# Editing a minibinder against a Streptomyces Immunity 7 family protein

The target is an Immunity 7 family protein from an unclassified Streptomyces, and the starting design is a helical minibinder of 63 residues.

Target sequence: MYEFHGWFGISEDPYEDDAQSLRSGVEELRARIGTVQWSSSCKVVLDVFNGLPVVTAAGQTNHKGYEAEQLDELVAYIARRFPGSWGLLHDRSDEGDLPNADNAFRVRVMRRGGESRSASIPSSRRAIR

Starting design: QSEEEEEELFFKALAQLFEYITSQGKSNEEILRENPNLPDVLRKAIESEDLREAIKILADFLQ

A model of the two together, with the target as the first chain:
């Protein structure tokens, strides 16, 4: 079982966005998300909320595989293309195929388009209970 | 030393926030609709240069 939850605010500049450029970039990102064959148990969408473009990701698959790979590629794309972006991704696998403990959530933080405070949180199983 | 403790608390606060969000039985869309300030709260916490401030921002939201 692989489970993920993520939220990413989309921005081209850590201080100020050009509105027209950002709107164009958001359309590019929406198209990119649409190229992925997400399973019915997964939902990855770009919404605009109070004028802020936000990618939300949530899903659960039987095994860590295609969706996990596509999600990692999408996050890397966001970091490169939108260097003002911020967000976090929370994922878990029970098959020993993540760097952290199998039954704990890994928390990864995106800051300013790619800097990450991410760490495996060995105690996240206590936070989950 | 104390920075290491603050980082651990920050990640614990993030994990608690996600547990809160995922335990609601609601979609991300419903959660954003009901909590229109949540993206701003997350941005401020993630972008803070001071981990104690970041932890406080998350804790205040979770109250």
């Amino acid at each position: 079982m692989y489970e993920f939850h993520g939220w990413f605010g989309i921005s081209e500049d850590p201080y100020e966005d050009d509105a027209q450029s950002l709107r164009s970039g958001v359309e590019e990102l929406r198209a990119r998300i649409g190229t992925v064959q997400w399973s019915s148990s997964c939902k990855v969408v770009l919404d605009v909320f109070n004028g802020l473009p936000v990618v939300t990701a949530a899903g659960q698959t039987n095994h860590k595989g295609y969706e996990a790979e596509q999600l990692d590629e999408l996050v890397a794309y966001i970091a490169r293309r939108f260097p003002g972006s911020w967000g976090l991704l929370h994922d878990r696998s029970d098959e020993g195929d993540l760097p952290n403990a199998d039954n704990a959530f890994r928390v990864r933080v995106m800051r300013r388009g790619g800097e990450s405070r991410s760490a495996s949180i060995p105690s996240s199983r206590r936070a989950i209970r | 030393q104390s920075e290491e403790e603050e980082e651990e608390l920050f990640f614990k606060a993030l994990a608690q926030l996600f547990e809160y969000i995922t335990s609601q039985g609601k979609s991300n869309e419903e959660i954003l609709r009901e909590n229109p300030n949540l993206p701003d709260v997350l941005r401020k916490a993630i972008e803070s240069e001071d981990l104690r401030e970041a932890i406080k921002i998350l804790a205040d939201f979770l109250q």

The binder lies across the target's strands. Helix 1 covers target H5, L88, H90 and V107, helix 2 meets target W7, F49 and T56, and helix 3 rests on target W7 and W86. All structures here are models, and the binding outcomes are predictions drawn from them, not measurements. Each mutant is made from the running best, and every edit is to the binder.

## Helix 1 and the surroundings of target W7

The A15H/F18M/E19M mutant is predicted to bind more tightly than the starting design. In helix 1, H15 hydrogen-bonds to target H90, which alanine only grazed, and packs on target F105. M19 reaches both, where glutamate had no stable contact, and M18 keeps phenylalanine's partners. Fuller coverage of this aromatic patch probably helps. All three edits carry forward.

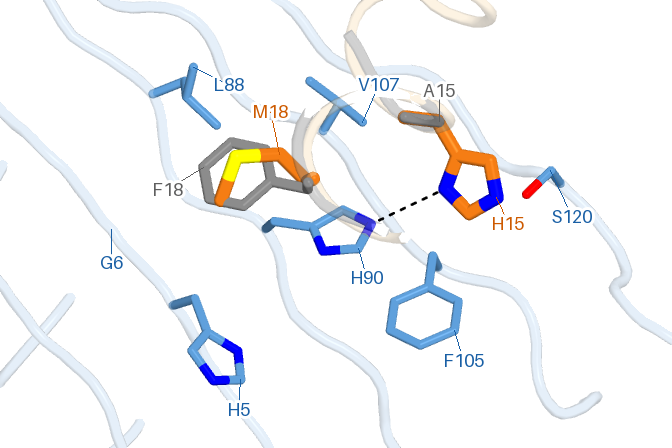
F18M and A15H near target H5, L88, H90 and F105, with old side chains gray, new ones orange and target residues blue. In every panel, a dashed line is a polar contact in that particular model; the description keeps to bonds found in a majority of the models.

The I21A/N28A/L32I/L38Q mutant shows greatly reduced predicted binding. Binder A21 loses target W7, Q38 hardly reaches it, and A28 gives up asparagine's hydrogen bonds to target W7 and the A57 backbone. I32 keeps leucine's contacts. Stripping several neighbors from one tryptophan ring is the likely cost.

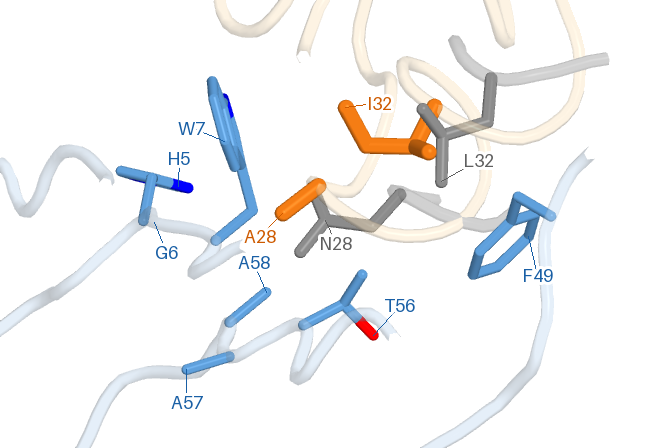
N28A and L32I near target W7, F49, T56 and A57.

Here is what H15S/M18T/I31M does in the model: it lowers affinity. Binder S15 loses the hydrogen bond to target H90 and the packing on F105. T18 makes its own bond to H90 but leaves target H5 and L88, and M31 loses target W7. The replacement bond apparently cannot make up for the lost packing.

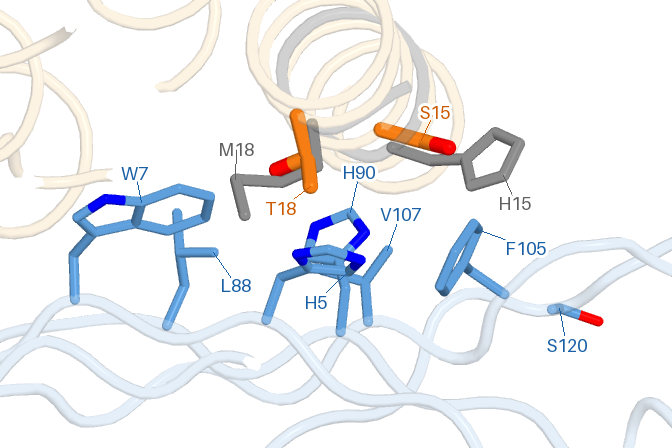
M18T and H15S near target H5, W7, L88, H90 and F105.

## Helix 3 and target W86

The L38N/L42M mutant is predicted to bind far less tightly than the running best. Binder N38 still touches target W7, but offers a polar amide in place of a hydrocarbon. M42 keeps target W7 and L88 and loses W86. The two leucines may simply fit these rings better.

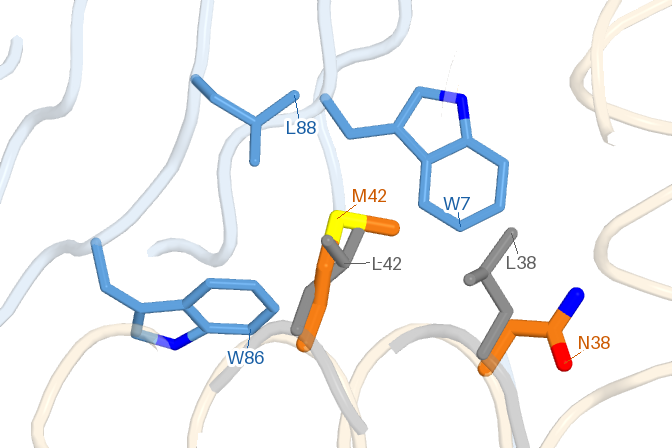
L42M and L38N near target W7, W86 and L88.

The P39I/R43Q mutant shows improved predicted binding. Binder P39 was touching target F49, whereas I39 reaches target W7, V54 and W86, plausibly filling the hydrophobic space among them. Q43 packs on W86 as arginine did. Binder N28 also switches its hydrogen bonding to target T56. Both edits join the running best.

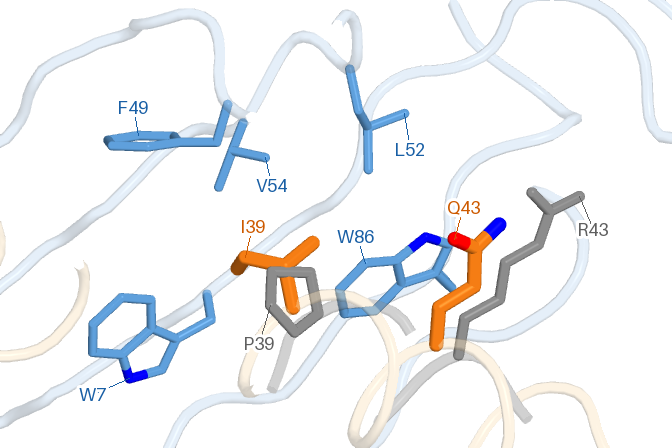
P39I and R43Q near target W7, F49, V54 and W86.

Here is what M19Q/N28P/E47F/A59M is expected to do: lower affinity. Binder Q19 keeps little of methionine's packing on target H90 and F105. P28 swaps the bond to target T56 for a backbone bond to W7, F47 adds target R111 and R112 to its W86 contact, and position 59 stays off the interface. Binder I39 loses both tryptophans, which may outweigh the additions.

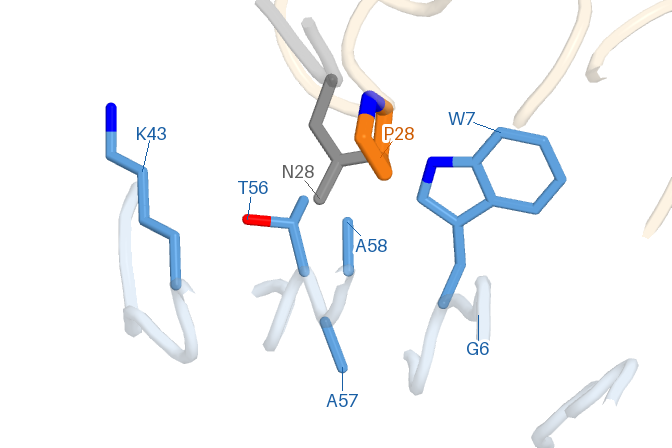
N28P near target W7, T56 and A58.

## Helices 1 and 2 along the strands

The modeled complex with the E7W/N28L/Q43W mutant is weaker than with the running best. The new tryptophan at binder position 7 packs on target R117 but forfeits glutamate's salt bridge. L28 trades the bond to target T56 for wider packing, and W43 stays on target W86. Binder I31 and I39 lose target W7, so the added bulk may disturb the fit.

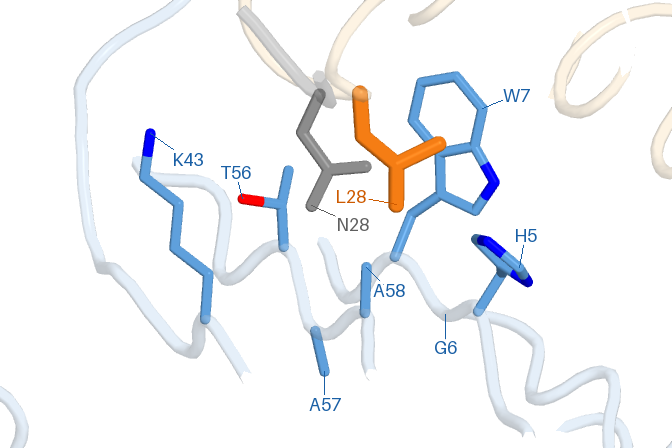
N28L near target H5, W7, T56 and A58.

The E7D/L14Y mutant shows sharply reduced predicted binding. Binder D7 preserves the salt bridge to target R117. Y14 keeps target L88 but exchanges V107 for V109, while binder I31 and L38 lose target W7. Tyrosine may be too large for this aliphatic patch, though it is not tested alone.

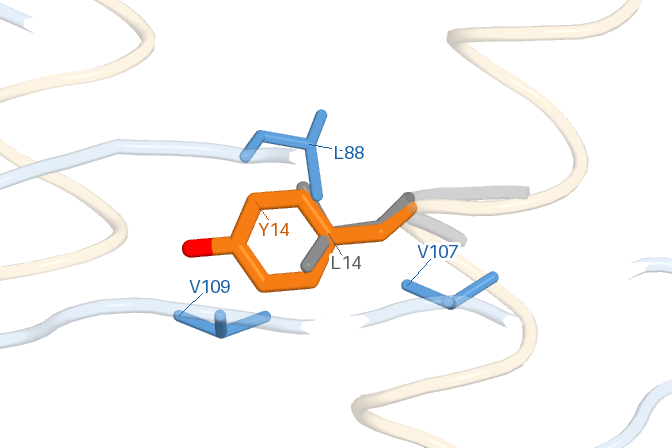
L14Y near target L88, V107 and V109.

Here is what H15V/E29I/E47D does to predicted affinity: it lowers it greatly. Binder V15 retains target I121 but loses H90 and F105, probably for lack of reach. I29 replaces a salt bridge to target K43 with packing on V45 and F49. D47 leaves target W86 for a salt bridge with R112.

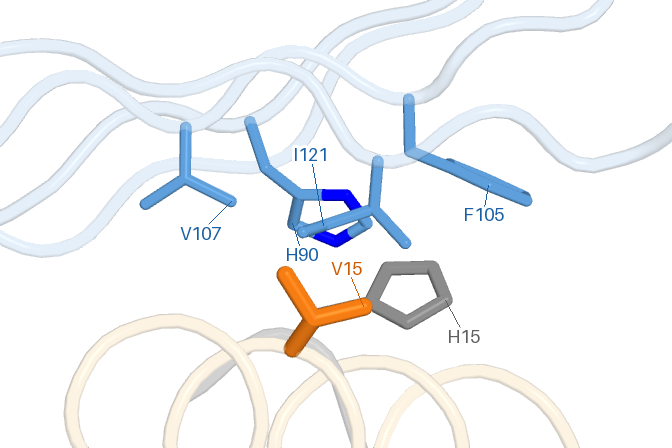
H15V near target H90, F105 and I121.

The F11T/M19N/L32D/Q43M mutant is predicted to bind far less tightly than the running best. The model cannot place it reliably, so its contacts are unknown. The replaced binder residues had covered much of the site: F11 around target V107, M19 on H90 and F105, L32 on W7 and F49, and Q43 on W86. Putting polar or charged groups at three hydrophobic contacts at once may be too much.

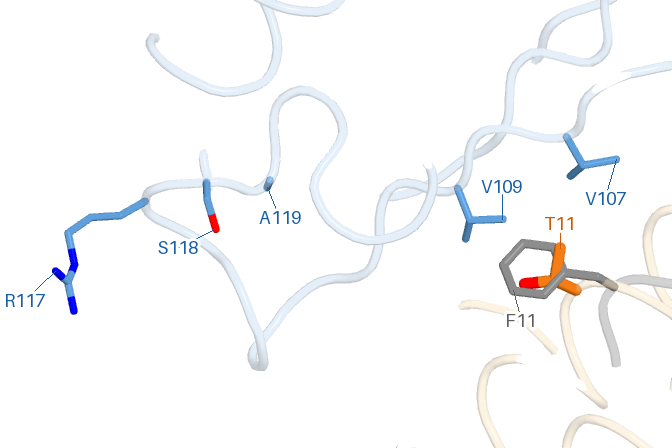
F11T near target V107, V109, R117 and A119.

The F11I/N28P/E29R/L32S mutant shows improved predicted binding. Binder I11 keeps target V107 and A119, leaves V109, R117 and S118, and gains I121. P28 loses the bond to target T56 but adds packing on H5. R29 gives up glutamate's salt bridge to target K43, now a nearby like charge, but pairs with D47 and packs on V45 and T56. S32 stays against target F49 and hydrogen-bonds to W7, so a small, neutral polar group seems to fit here. All four edits carry forward, with no way to divide the credit.

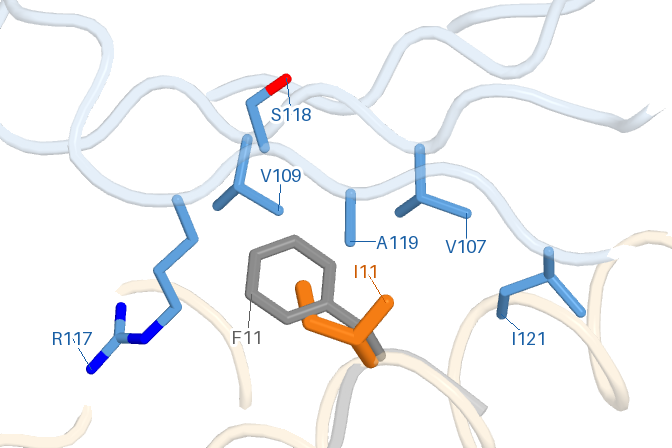
F11I near target V107, V109, R117, A119 and I121.

Here is what F10T/R33H does in the model: it lowers affinity. Binder T10 loses phenylalanine's packing on target R117, while H33 stays on target F49 as arginine did. Binder L14 also loses target V107 and I39 loses W7, suggesting a looser fit beyond the edited sites.

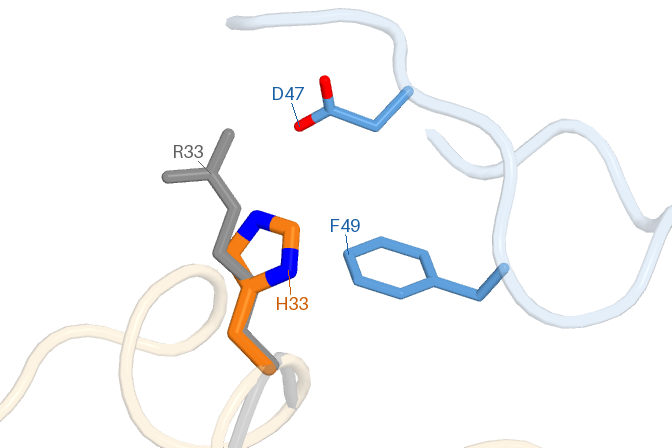
R33H near target D47 and F49.

The E7V/R29Q mutant is predicted to bind about as tightly as the running best, which stays in place. Binder V7 drops the contact with target R117. Q29 keeps packing on target V45 and T56, losing both the salt bridge to D47 and the like-charge pairing with K43. Those two electrostatic changes may roughly cancel.

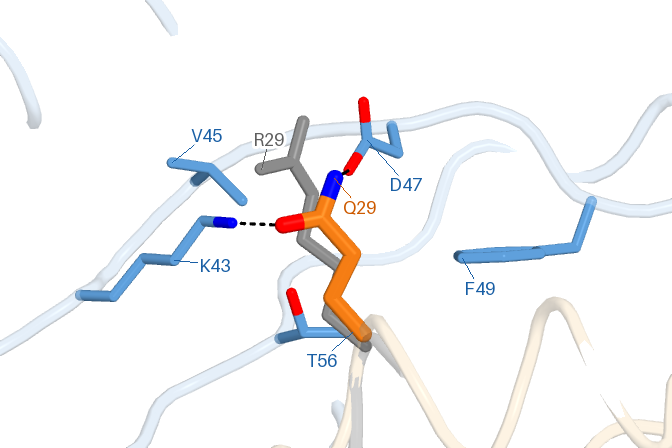
R29Q near target K43, V45, D47 and T56.

The P28F/R29K/I39F/E47D mutant shows much weaker predicted binding. Binder F28 and F39 touch the same target residues as before, so their contacts reveal little, though the rings may crowd target W7, which loses its bond to binder S32. K29 leaves target V45, D47 and T56 for F49. The shorter D47 of the binder only skims target W86 and loses the backbone bond to R111.

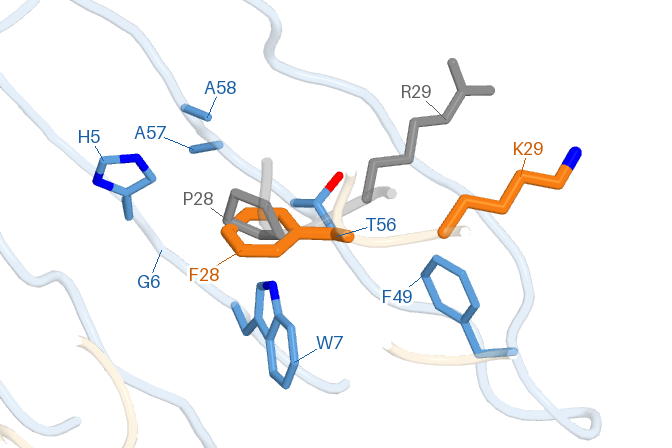
P28F and R29K near target H5, W7, F49 and T56.

## The target's arginines and aromatic patches

Here is what F10L/N37E/E47Y is expected to do: lower affinity. Binder L10 comes off target R117, and position 37 remains out of contact. Y47 keeps target W86, adds R112 and bonds to the G84 backbone, but loses the bond to R111. As with F10T/R33H, binder L14 loses target V107 and I39 loses W7, hinting that F10 helps seat the binder.

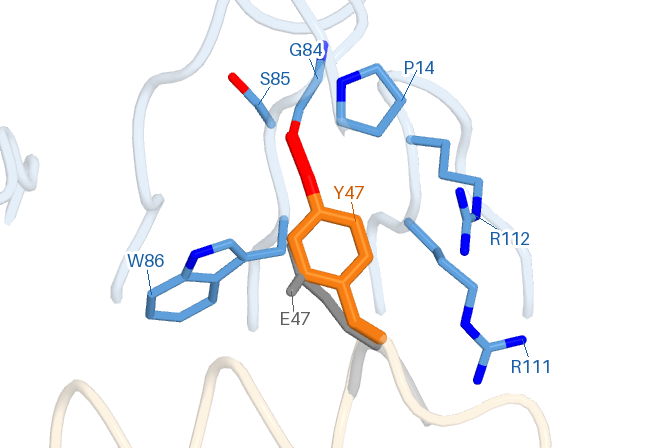
E47Y near target G84, W86, R111 and R112.

The modeled complex with the E47R/E49K mutant is about as tight as with the running best, and the edits are not kept. Binder R47 stays on target W86 and exchanges the bond to R111 for bonds to target S11 and the G84 backbone. K49 loses glutamate's salt bridges to target R111 and R112. Either those bridges add little, or new contacts, including binder E7 pairing with R111, compensate.

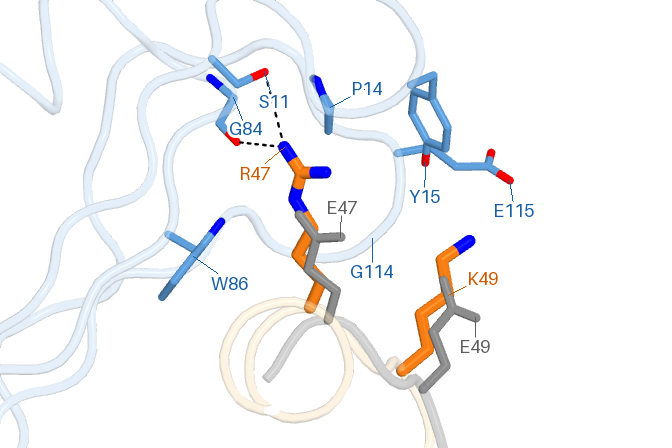
E47R and E49K near target S11, G84 and W86.

The I11F/K12H/H15F mutant shows essentially unchanged predicted binding and is not adopted. Binder F11 trades target I121 for V109, R117 and S118, and H12 loses lysine's faint touch on I121. F15 keeps target F105 and I121 without the hydrogen bond to H90, suggesting that a ring matters more here than that bond.

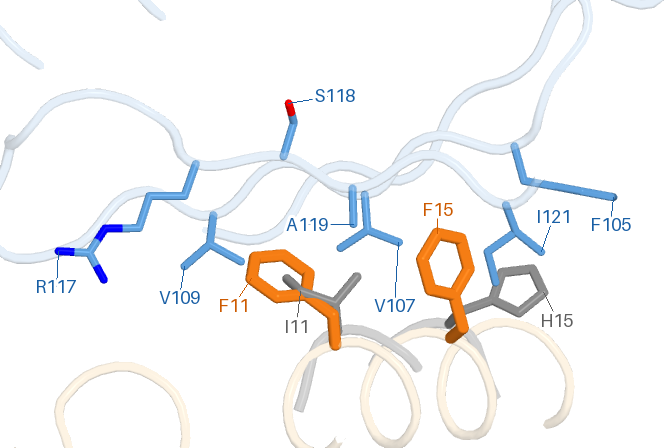
I11F and H15F near target F105, V107, R117 and I121.

Here is what H15T/L42F/E47R does to predicted affinity: it lowers it greatly. Binder T15 leaves target H90, F105 and I121 for V107. F42 adds target L88 to leucine's contacts with W7 and W86, but may crowd them. R47 repeats its bonds to target S11 and G84. Since it was tolerated alongside E49K, suspicion falls on the other two edits.

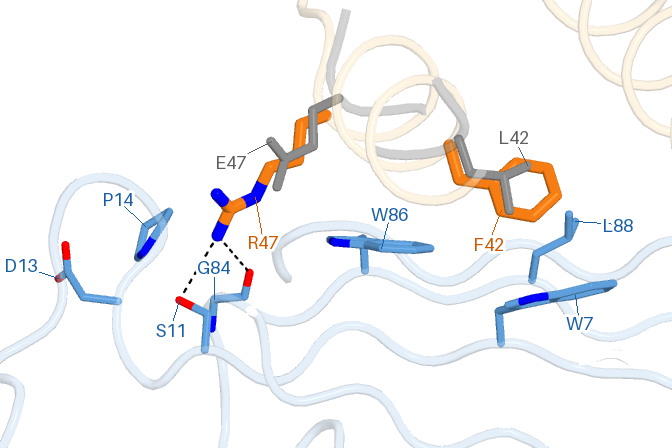
E47R and L42F near target W7, S11, G84, W86 and L88.

## What the target asks of a binder

The overall best combines A15H/F18M/E19M, P39I/R43Q and F11I/N28P/E29R/L32S. It has a confidently modeled interface and is predicted to bind far better than the starting design.

Final sequence: QSEEEEEELFIKALHQLMMYITSQGKSPREISRENPNLIDVLQKAIESEDLREAIKILADFLQ

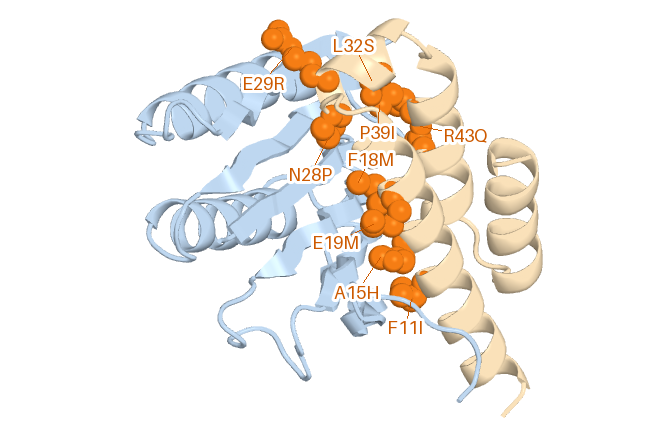
The whole final complex, with the target pale blue, the binder pale orange and side chains that differ from the start as orange spheres.

Every mutant combines edits, so preferences at single positions are inferences. The predictions favor aliphatic side chains around target W7 and W86, supplied by binder I21, L38, I39 and L42, with a compact P28 and a hydrogen-bonding S32 alongside. On helix 1, they favor phenylalanine at 10 against target R117, isoleucine or phenylalanine at 11, and leucine at 14 over target L88 and V107. A histidine or phenylalanine ring at 15 and methionines at 18 and 19 cover the area around target H90 and F105.

Charge looks more negotiable: arginine or glutamine serves at binder 29, and the salt bridges from 49 can be lost when 47 becomes arginine. The predictions argue against small side chains at 15, polar ones at 38, aspartate at 47, and aromatic bulk at 14, 28, 39 or 42.